# Mutations in an antibody Fv designed against Spirochaetales CheW

The target is the CheW protein from Spirochaetales: MAEQYLTFDIQNERYGILVSQVEVVLEMLPITRVPNSAPSILGVINHRGSVVPVLDLRPIFGITVQDTIMGTSIIIAEMKYANEEVPLGILADQVYEVISIPDEDIEAQPSIGKTIKESFISGIAKVQDQFVILFSLERILNVILKDQLILK

The starting antibody Fv has these heavy and light chains: VH: QVQLVQSGAEVRKPGASVTVSCKTSGYDLEKYIMVWVRQAPGQGLEWMGVIIPQYGREYFAQKFKGRVTLTRDTSTSTVFMELSSLRSDDTAIYYCARLYGDDDDYSNQNGMDFWGQGTLVTVSS VL: DIVMTQSPLSLPVTPGEAASISCRSSQSVVDYYGYNYLDWYLQKPGQSPQLLIYLASNQFTGVPHRFSGSGSGTEFTLKISRVEAEDVGVYYCMQNLTVTTFGQGTKVEIK

All structures and binding outcomes described here are computational predictions, and none has been tested by experiment.

## Trial 1: H:Asp102Ala and L:Tyr32Asp

With H:Asp102Ala and L:Tyr32Asp, predicted binding is improved over the starting design. (H: and L: mark the antibody's heavy and light chains, each numbered sequentially; residues without a prefix belong to the target.)

In CDR-H3, H:Asp102 only grazes Asn46, whereas alanine rests against Pro30 and forms a main-chain hydrogen bond with the Asn46 backbone. A small, uncharged residue may let the loop settle closer. In CDR-L1, L:Tyr32 lies against Val65, while the aspartate forms a salt bridge with Arg58 and a backbone-to-backbone hydrogen bond with Ile69. Nearby, H:Asp104 reaches Leu26 and L:Tyr33 shifts from Gly71 to Thr72, although H:Tyr59 loses its hydrogen bond to the Gln148 backbone. Either mutation could account for the gain, and both enter the baseline, the best design so far.

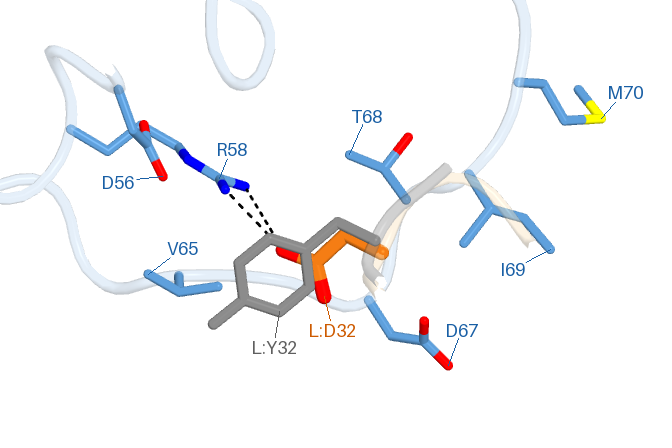
L:Tyr32Asp near Arg58, Val65 and Ile69, with the old side chain in gray, the new one in orange and target residues in blue. Throughout, dashed lines are the polar contacts of just the one model drawn; a bond that most other predictions lack is treated as absent in the text.

## Trial 2: H:Lys31Ser

H:Lys31Ser, in CDR-H1, makes the modelled interaction stronger. Like lysine, serine touches Gly49 and hydrogen-bonds to Asn46 through its own backbone, but it adds a hydrogen bond to the Gly49 main chain. Glycine leaves its backbone accessible, and a short hydroxyl side chain probably suits it better than a long, flexible, charged one. The serine is carried forward.

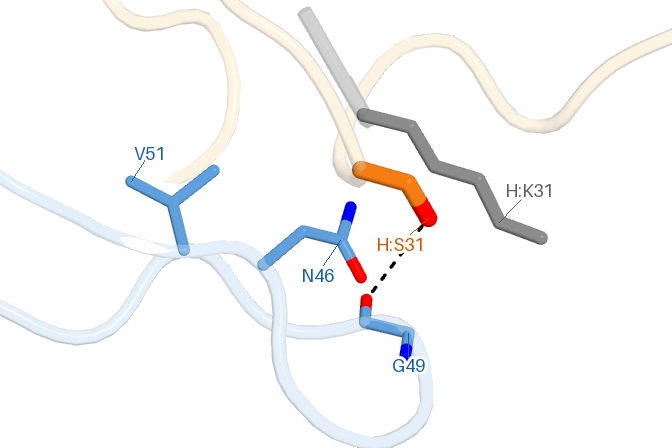
H:Lys31Ser beside Asn46, Gly49 and Val51.

## Trial 3: L:Asp32Thr and L:Tyr37Asn

Combining L:Asp32Thr with L:Tyr37Asn in CDR-L1 brings a large predicted loss. In the current baseline model, L:Asp32 rests on Val65 without its earlier salt bridge, and threonine keeps that contact. L:Tyr37, however, lies against Ile31 and Arg33 and hydrogen-bonds to the Ile31 backbone, while the much shorter asparagine hardly reaches either residue. Losing the tyrosine is the likelier cause, though the pairing prevents a firm attribution. Both mutations are discarded.

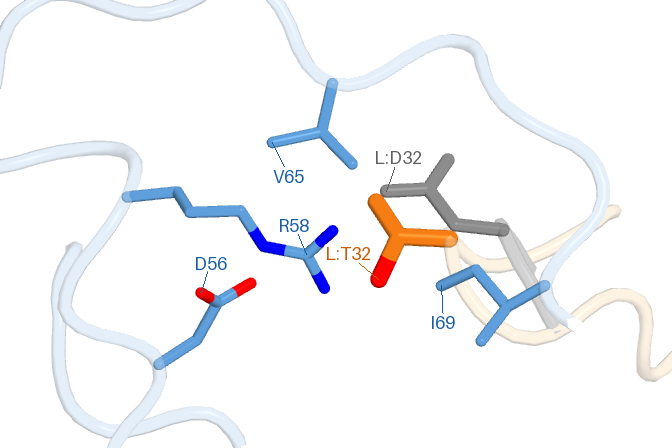
L:Asp32Thr with Asp56, Arg58, Val65 and Ile69.

## Trial 4: H:Tyr59Asp and L:Leu55Phe

H:Tyr59Asp and L:Leu55Phe leave predicted binding essentially unchanged. In CDR-H2, H:Tyr59 covers Val34 and Asn36; aspartate gives up Val34 but hydrogen-bonds to Asn36. In CDR-L2, phenylalanine sits on Pro30 just as leucine does. L:Tyr33 also loses contact with Leu91, and L:Tyr35 with Leu29. The new polar contact may offset the lost packing, and the baseline is retained.

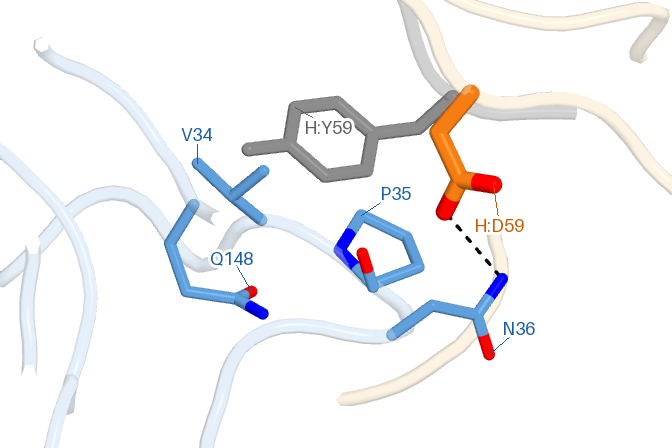
H:Tyr59Asp beside Val34, Pro35, Asn36 and Gln148.

## Trial 5: H:Leu99Asn

Predicted affinity is about the same with H:Leu99Asn. This CDR-H3 leucine packs against Thr32, which asparagine only brushes, and H:Tyr55 meanwhile trades Val51 for Leu149. Since a polar replacement is tolerated, the leucine's contact appears to contribute little. The mutation is not adopted.

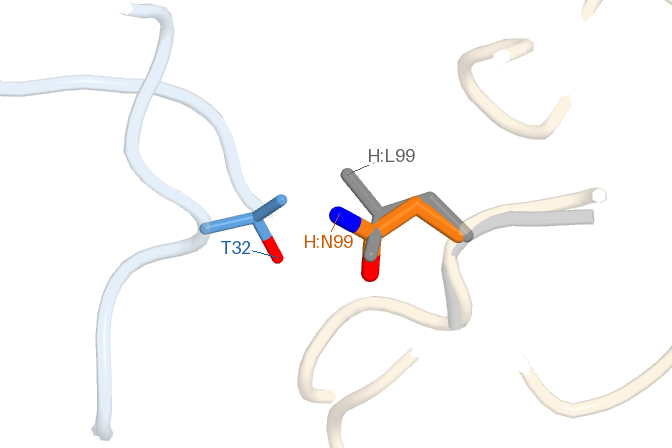
H:Leu99Asn next to Thr32.

## Trial 6: H:Asp104Ala and H:Gln109Glu

The design carrying H:Asp104Ala and H:Gln109Glu, both in CDR-H3, is predicted to bind more tightly. H:Asp104 touches Leu26 and His47 and hydrogen-bonds to the latter. Alanine relinquishes His47 and lies against Leu26 and Leu29, while the neighboring H:Asp105 gains a salt bridge with Arg48. A methyl group plausibly suits these leucines better than a carboxylate, which is costly to strip of water. Neither residue at H:109 makes a lasting target contact, but an indirect effect cannot be excluded. Both mutations join the baseline.

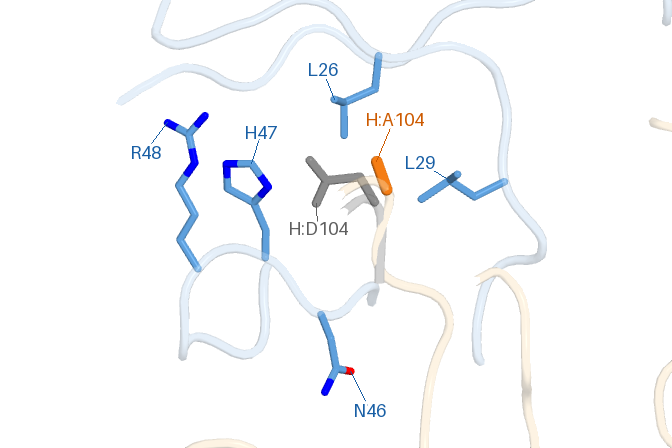
H:Asp104Ala among Leu26, Leu29, Asn46, His47 and Arg48.

## Trial 7: H:Ile33Leu and L:Tyr35Phe

H:Ile33Leu together with L:Tyr35Phe produces no clear predicted gain or loss. In CDR-H1, isoleucine is at the margin of Thr32 and Val44, whereas leucine packs against Val44 and Val51. In CDR-L1, phenylalanine keeps the ring on Leu29 and Pro30 but, lacking a hydroxyl, loses the hydrogen bond to the Met28 backbone. H:Tyr59 additionally reaches Pro35. These effects may cancel or may each be minor, and neither mutation is kept.

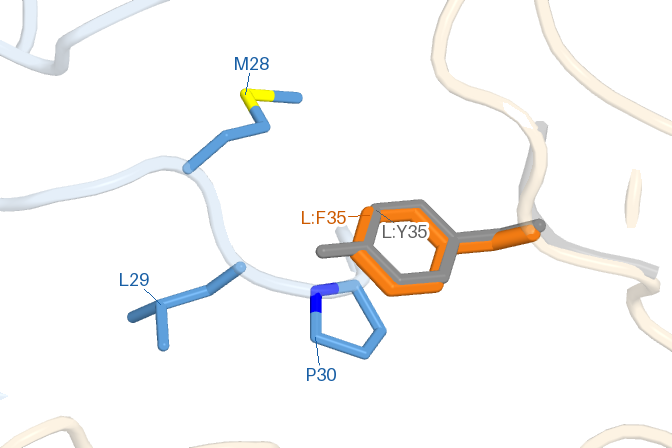
L:Tyr35Phe against Met28, Leu29 and Pro30.

## Trial 8: H:Ser31Glu and H:Tyr59Phe

With H:Ser31Glu and H:Tyr59Phe, the modelled interaction holds roughly steady. Glutamate retains the backbone bond to Asn46 and the contact with Gly49, but not serine's hydrogen bond to that glycine. Phenylalanine still covers Val34, Asn36 and Ser37, though no longer Leu149. Elsewhere, H:Ile52 gains Val34 and H:Arg57 stops packing against Gln148. The serine's hydrogen bond is dispensable in this combination, so its earlier advantage may partly reflect removal of the lysine. The baseline stands.

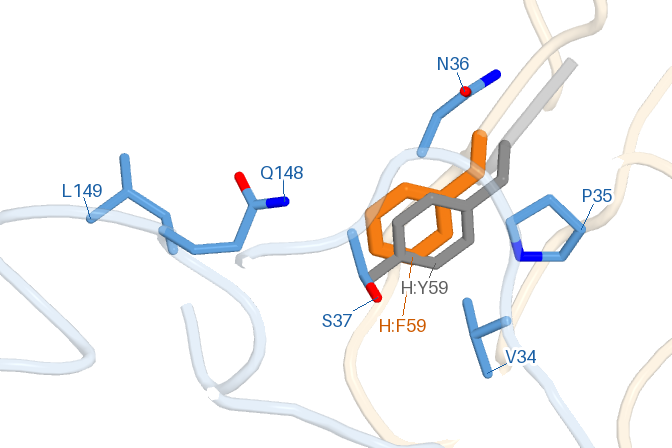
H:Tyr59Phe near Val34, Asn36, Ser37 and Leu149.

## Trial 9: H:Arg57Lys

H:Arg57Lys has no appreciable effect on predicted affinity. The CDR-H2 arginine hydrogen-bonds to the backbones of Asp147 and Gln148 and lies along Gln148 and Leu149. Lysine keeps the Gln148 bond and moves its packing to Leu149 and Ile150. Either long, positive side chain seems able to serve this stretch near the target's C terminus. Arginine stays.

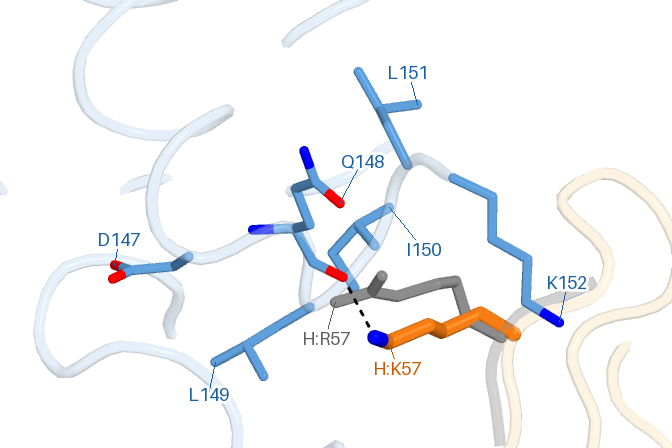
H:Arg57Lys beside the segment from Asp147 to Lys152.

## Trial 10: H:Leu99Val

Shortening the side chain with H:Leu99Val leaves predicted binding much as it was. Valine scarcely reaches Thr32, while H:Ile33 and H:Gln54 pick up contacts with Val51. As with asparagine, loosening the Thr32 contact carries no evident cost, and the baseline keeps its leucine.

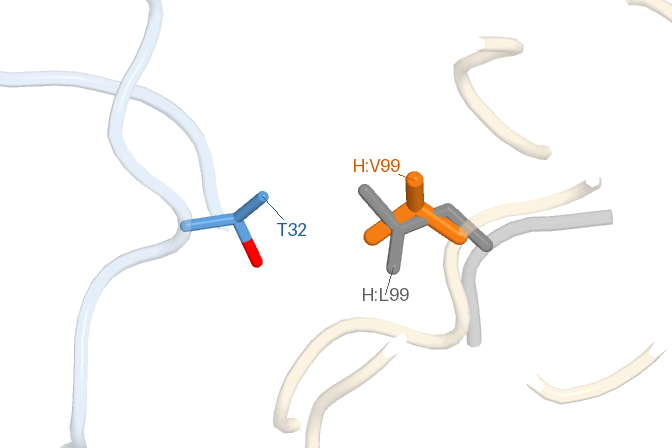
H:Leu99Val next to Thr32.

## Trial 11: H:Gly56Asp

H:Gly56Asp, in CDR-H2, is neutral for predicted binding. Glycine only skims Lys152, and aspartate makes no persistent target contact, despite the nearby opposite charge. H:Gln54 gains a hydrogen bond to Ser50 without evident benefit. The position appears peripheral, and the mutation is set aside.

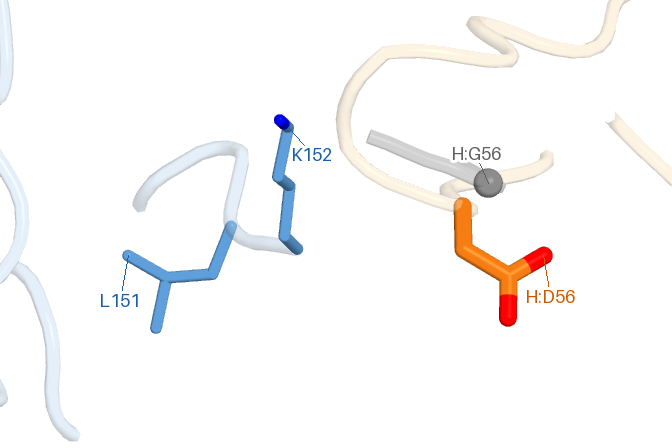
H:Gly56Asp near Leu151 and Lys152.

## Trial 12: H:Arg57Asp and H:Leu99Thr

Predicted binding is reduced by H:Arg57Asp with H:Leu99Thr. Aspartate touches Leu149 and hydrogen-bonds to its backbone, but loses arginine's bonds to Asp147 and Gln148. Threonine makes only faint contact with Thr32. H:Tyr55 gains Leu149 and H:Tyr100 gains Asn46, while H:Ser31 stops packing against Gly49.

Because H:99 tolerates both asparagine and valine, suspicion falls on H:57. A short carboxylate cannot donate hydrogen bonds to backbone carbonyls as arginine and lysine can, and Asp147 may repel it. Neither mutation is retained.

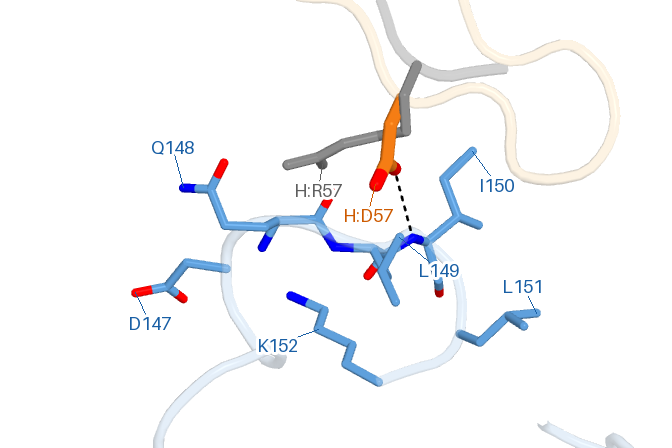
H:Arg57Asp beside the segment from Asp147 to Lys152.

## Trial 13: H:Ile52Phe and L:Tyr33Leu

H:Ile52Phe and L:Tyr33Leu make the modelled interaction weaker. In CDR-H2, phenylalanine extends isoleucine's contact with Val51 to Val34, Val44 and Ile150. However, H:Gln54 loses its contact with Ser50 and its bond to the Val51 backbone, and H:Ser31 loses its bond to Asn46, suggesting that the ring displaces its neighbors. In CDR-L1, leucine keeps Met28 and Leu91 but forfeits the tyrosine's packing with Ile69 and Thr72 and its hydrogen bond to Arg58. Either mutation could be responsible, and both are dropped.

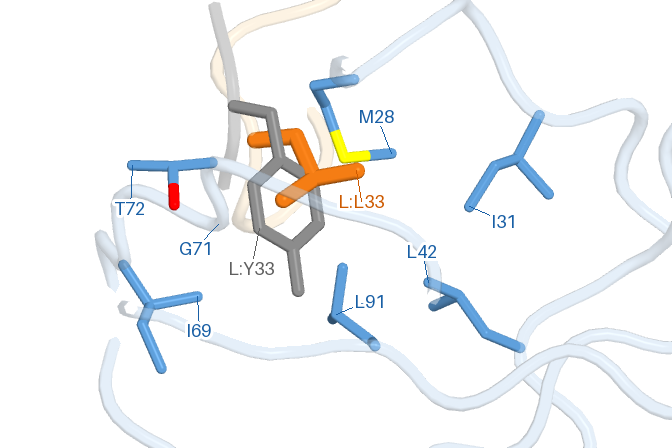
L:Tyr33Leu among Met28, Ile69, Thr72 and Leu91.

## Trial 14: H:Arg57Lys and H:Tyr59Phe

Pairing H:Arg57Lys with H:Tyr59Phe yields about the same predicted affinity as the baseline. Lysine lies along Gln148 and Leu149, here without arginine's hydrogen bonds to the target backbone. Phenylalanine preserves the tyrosine's contacts with Val34, Asn36, Ser37 and Leu149. Length or positive charge at H:57 may therefore matter more than particular hydrogen bonds, and the H:59 hydroxyl seems unnecessary. The baseline is not replaced.

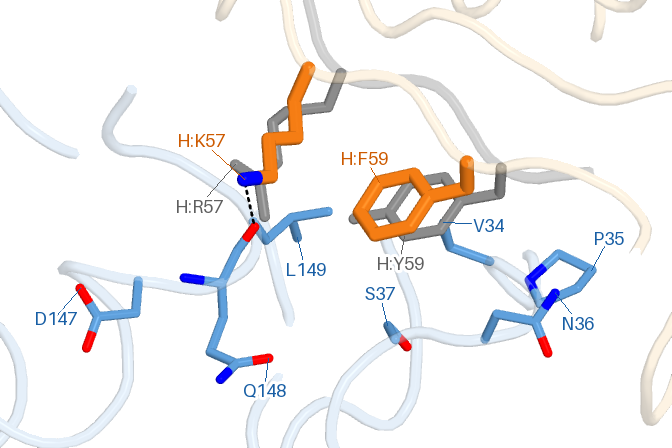
H:Tyr59Phe and H:Arg57Lys near Val34 to Ser37 and Asp147 to Leu149.

## Trial 15: H:Ala102Trp

H:Ala102Trp lowers predicted affinity. Tryptophan keeps alanine's contacts with Leu29 and Pro30 and the main-chain bond to Asn46, but engages no new residue, and H:Asn108 loses its contact with Pro30. The bulky indole may crowd the loop, although the contacts explain the loss only in part. Alanine is retained.

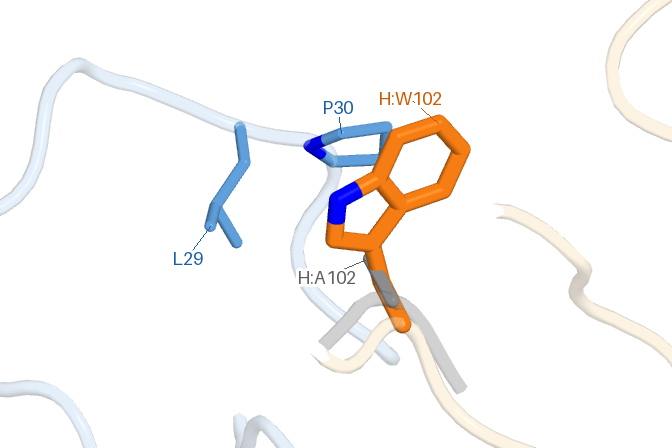
H:Ala102Trp against Leu29 and Pro30.

## Trial 16: H:Asp105Tyr and L:Tyr33Asn

With H:Asp105Tyr and L:Tyr33Asn, the antibody is predicted to bind more weakly. Tyrosine at H:105 packs against His47 and Arg48 and replaces the Arg48 salt bridge with a hydrogen bond. Asparagine at L:33 touches Met28 and hydrogen-bonds to Thr72, but no longer reaches Ile69, Leu91 or Arg58. H:Tyr55 gains a contact with Leu151. Both replacements of L:Tyr33 accompany a predicted loss, which suggests that the tyrosine matters, but the lost salt bridge could also contribute. The baseline stays as it is.

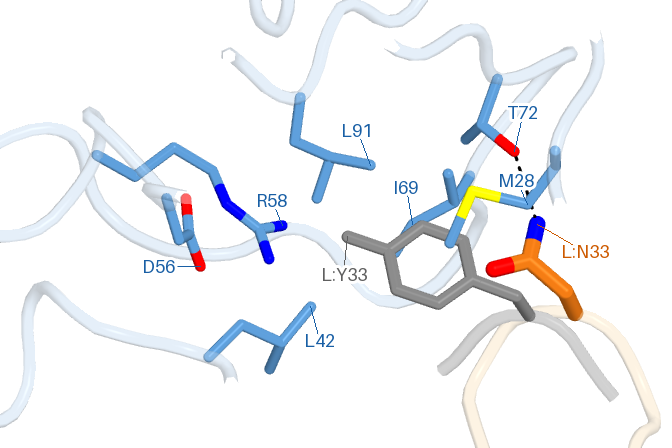
L:Tyr33Asn among Met28, Arg58, Ile69, Thr72 and Leu91.

## The final design

The best design is the baseline established in trial 6, carrying H:Lys31Ser, H:Asp102Ala, H:Asp104Ala, H:Gln109Glu and L:Tyr32Asp. It shows a large predicted gain over the start, and its interface is modelled with confidence.

Its sequences are: VH: QVQLVQSGAEVRKPGASVTVSCKTSGYDLESYIMVWVRQAPGQGLEWMGVIIPQYGREYFAQKFKGRVTLTRDTSTSTVFMELSSLRSDDTAIYYCARLYGADADYSNENGMDFWGQGTLVTVSS VL: DIVMTQSPLSLPVTPGEAASISCRSSQSVVDDYGYNYLDWYLQKPGQSPQLLIYLASNQFTGVPHRFSGSGSGTEFTLKISRVEAEDVGVYYCMQNLTVTTFGQGTKVEIK

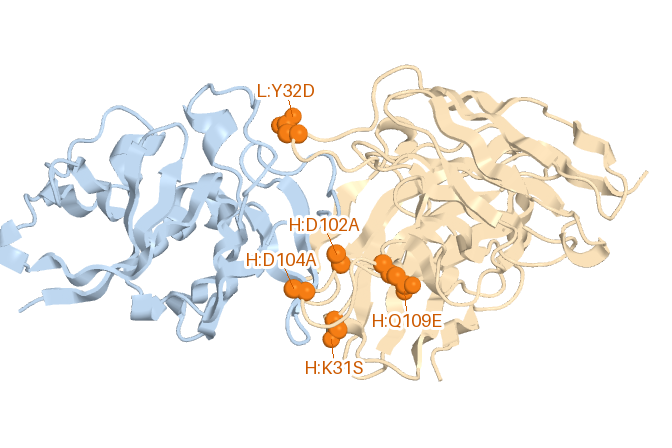
The whole final complex, with the target in pale blue, the binder in pale orange and the side chains that differ from the start as orange spheres.

## What the predictions favor against CheW

Against Leu26, Leu29 and Pro30, the predictions favor small, nonpolar CDR-H3 residues: alanine at H:102 and H:104, with H:Asp105 alongside to pair with Arg48. At Gly49, serine at H:31 is preferred to lysine, the only gain traced to a single mutation.

In CDR-L1, they favor tyrosines, which combine broad packing with hydrogen bonding. L:Tyr37 covers Ile31 and Arg33, and L:Tyr33 spans Met28, Ile69, Thr72 and Leu91 while bonding to Arg58. L:Asp31 adds a salt bridge with Arg33, though it is never varied. In CDR-H2, the favored arrangement has H:Ile52 on Val51, H:Gln54 and H:Tyr55 bonded to that residue's backbone, and arginine or lysine at H:57 beside Asp147 to Leu149. Positions H:56, H:59 and H:99 appear more permissive.

The predictions argue against tryptophan at H:102. On evidence from paired mutations, they also discourage shortening L:Tyr37 or L:Tyr33, placing an acid at H:57, enlarging H:Ile52 and giving up the charge of H:Asp105.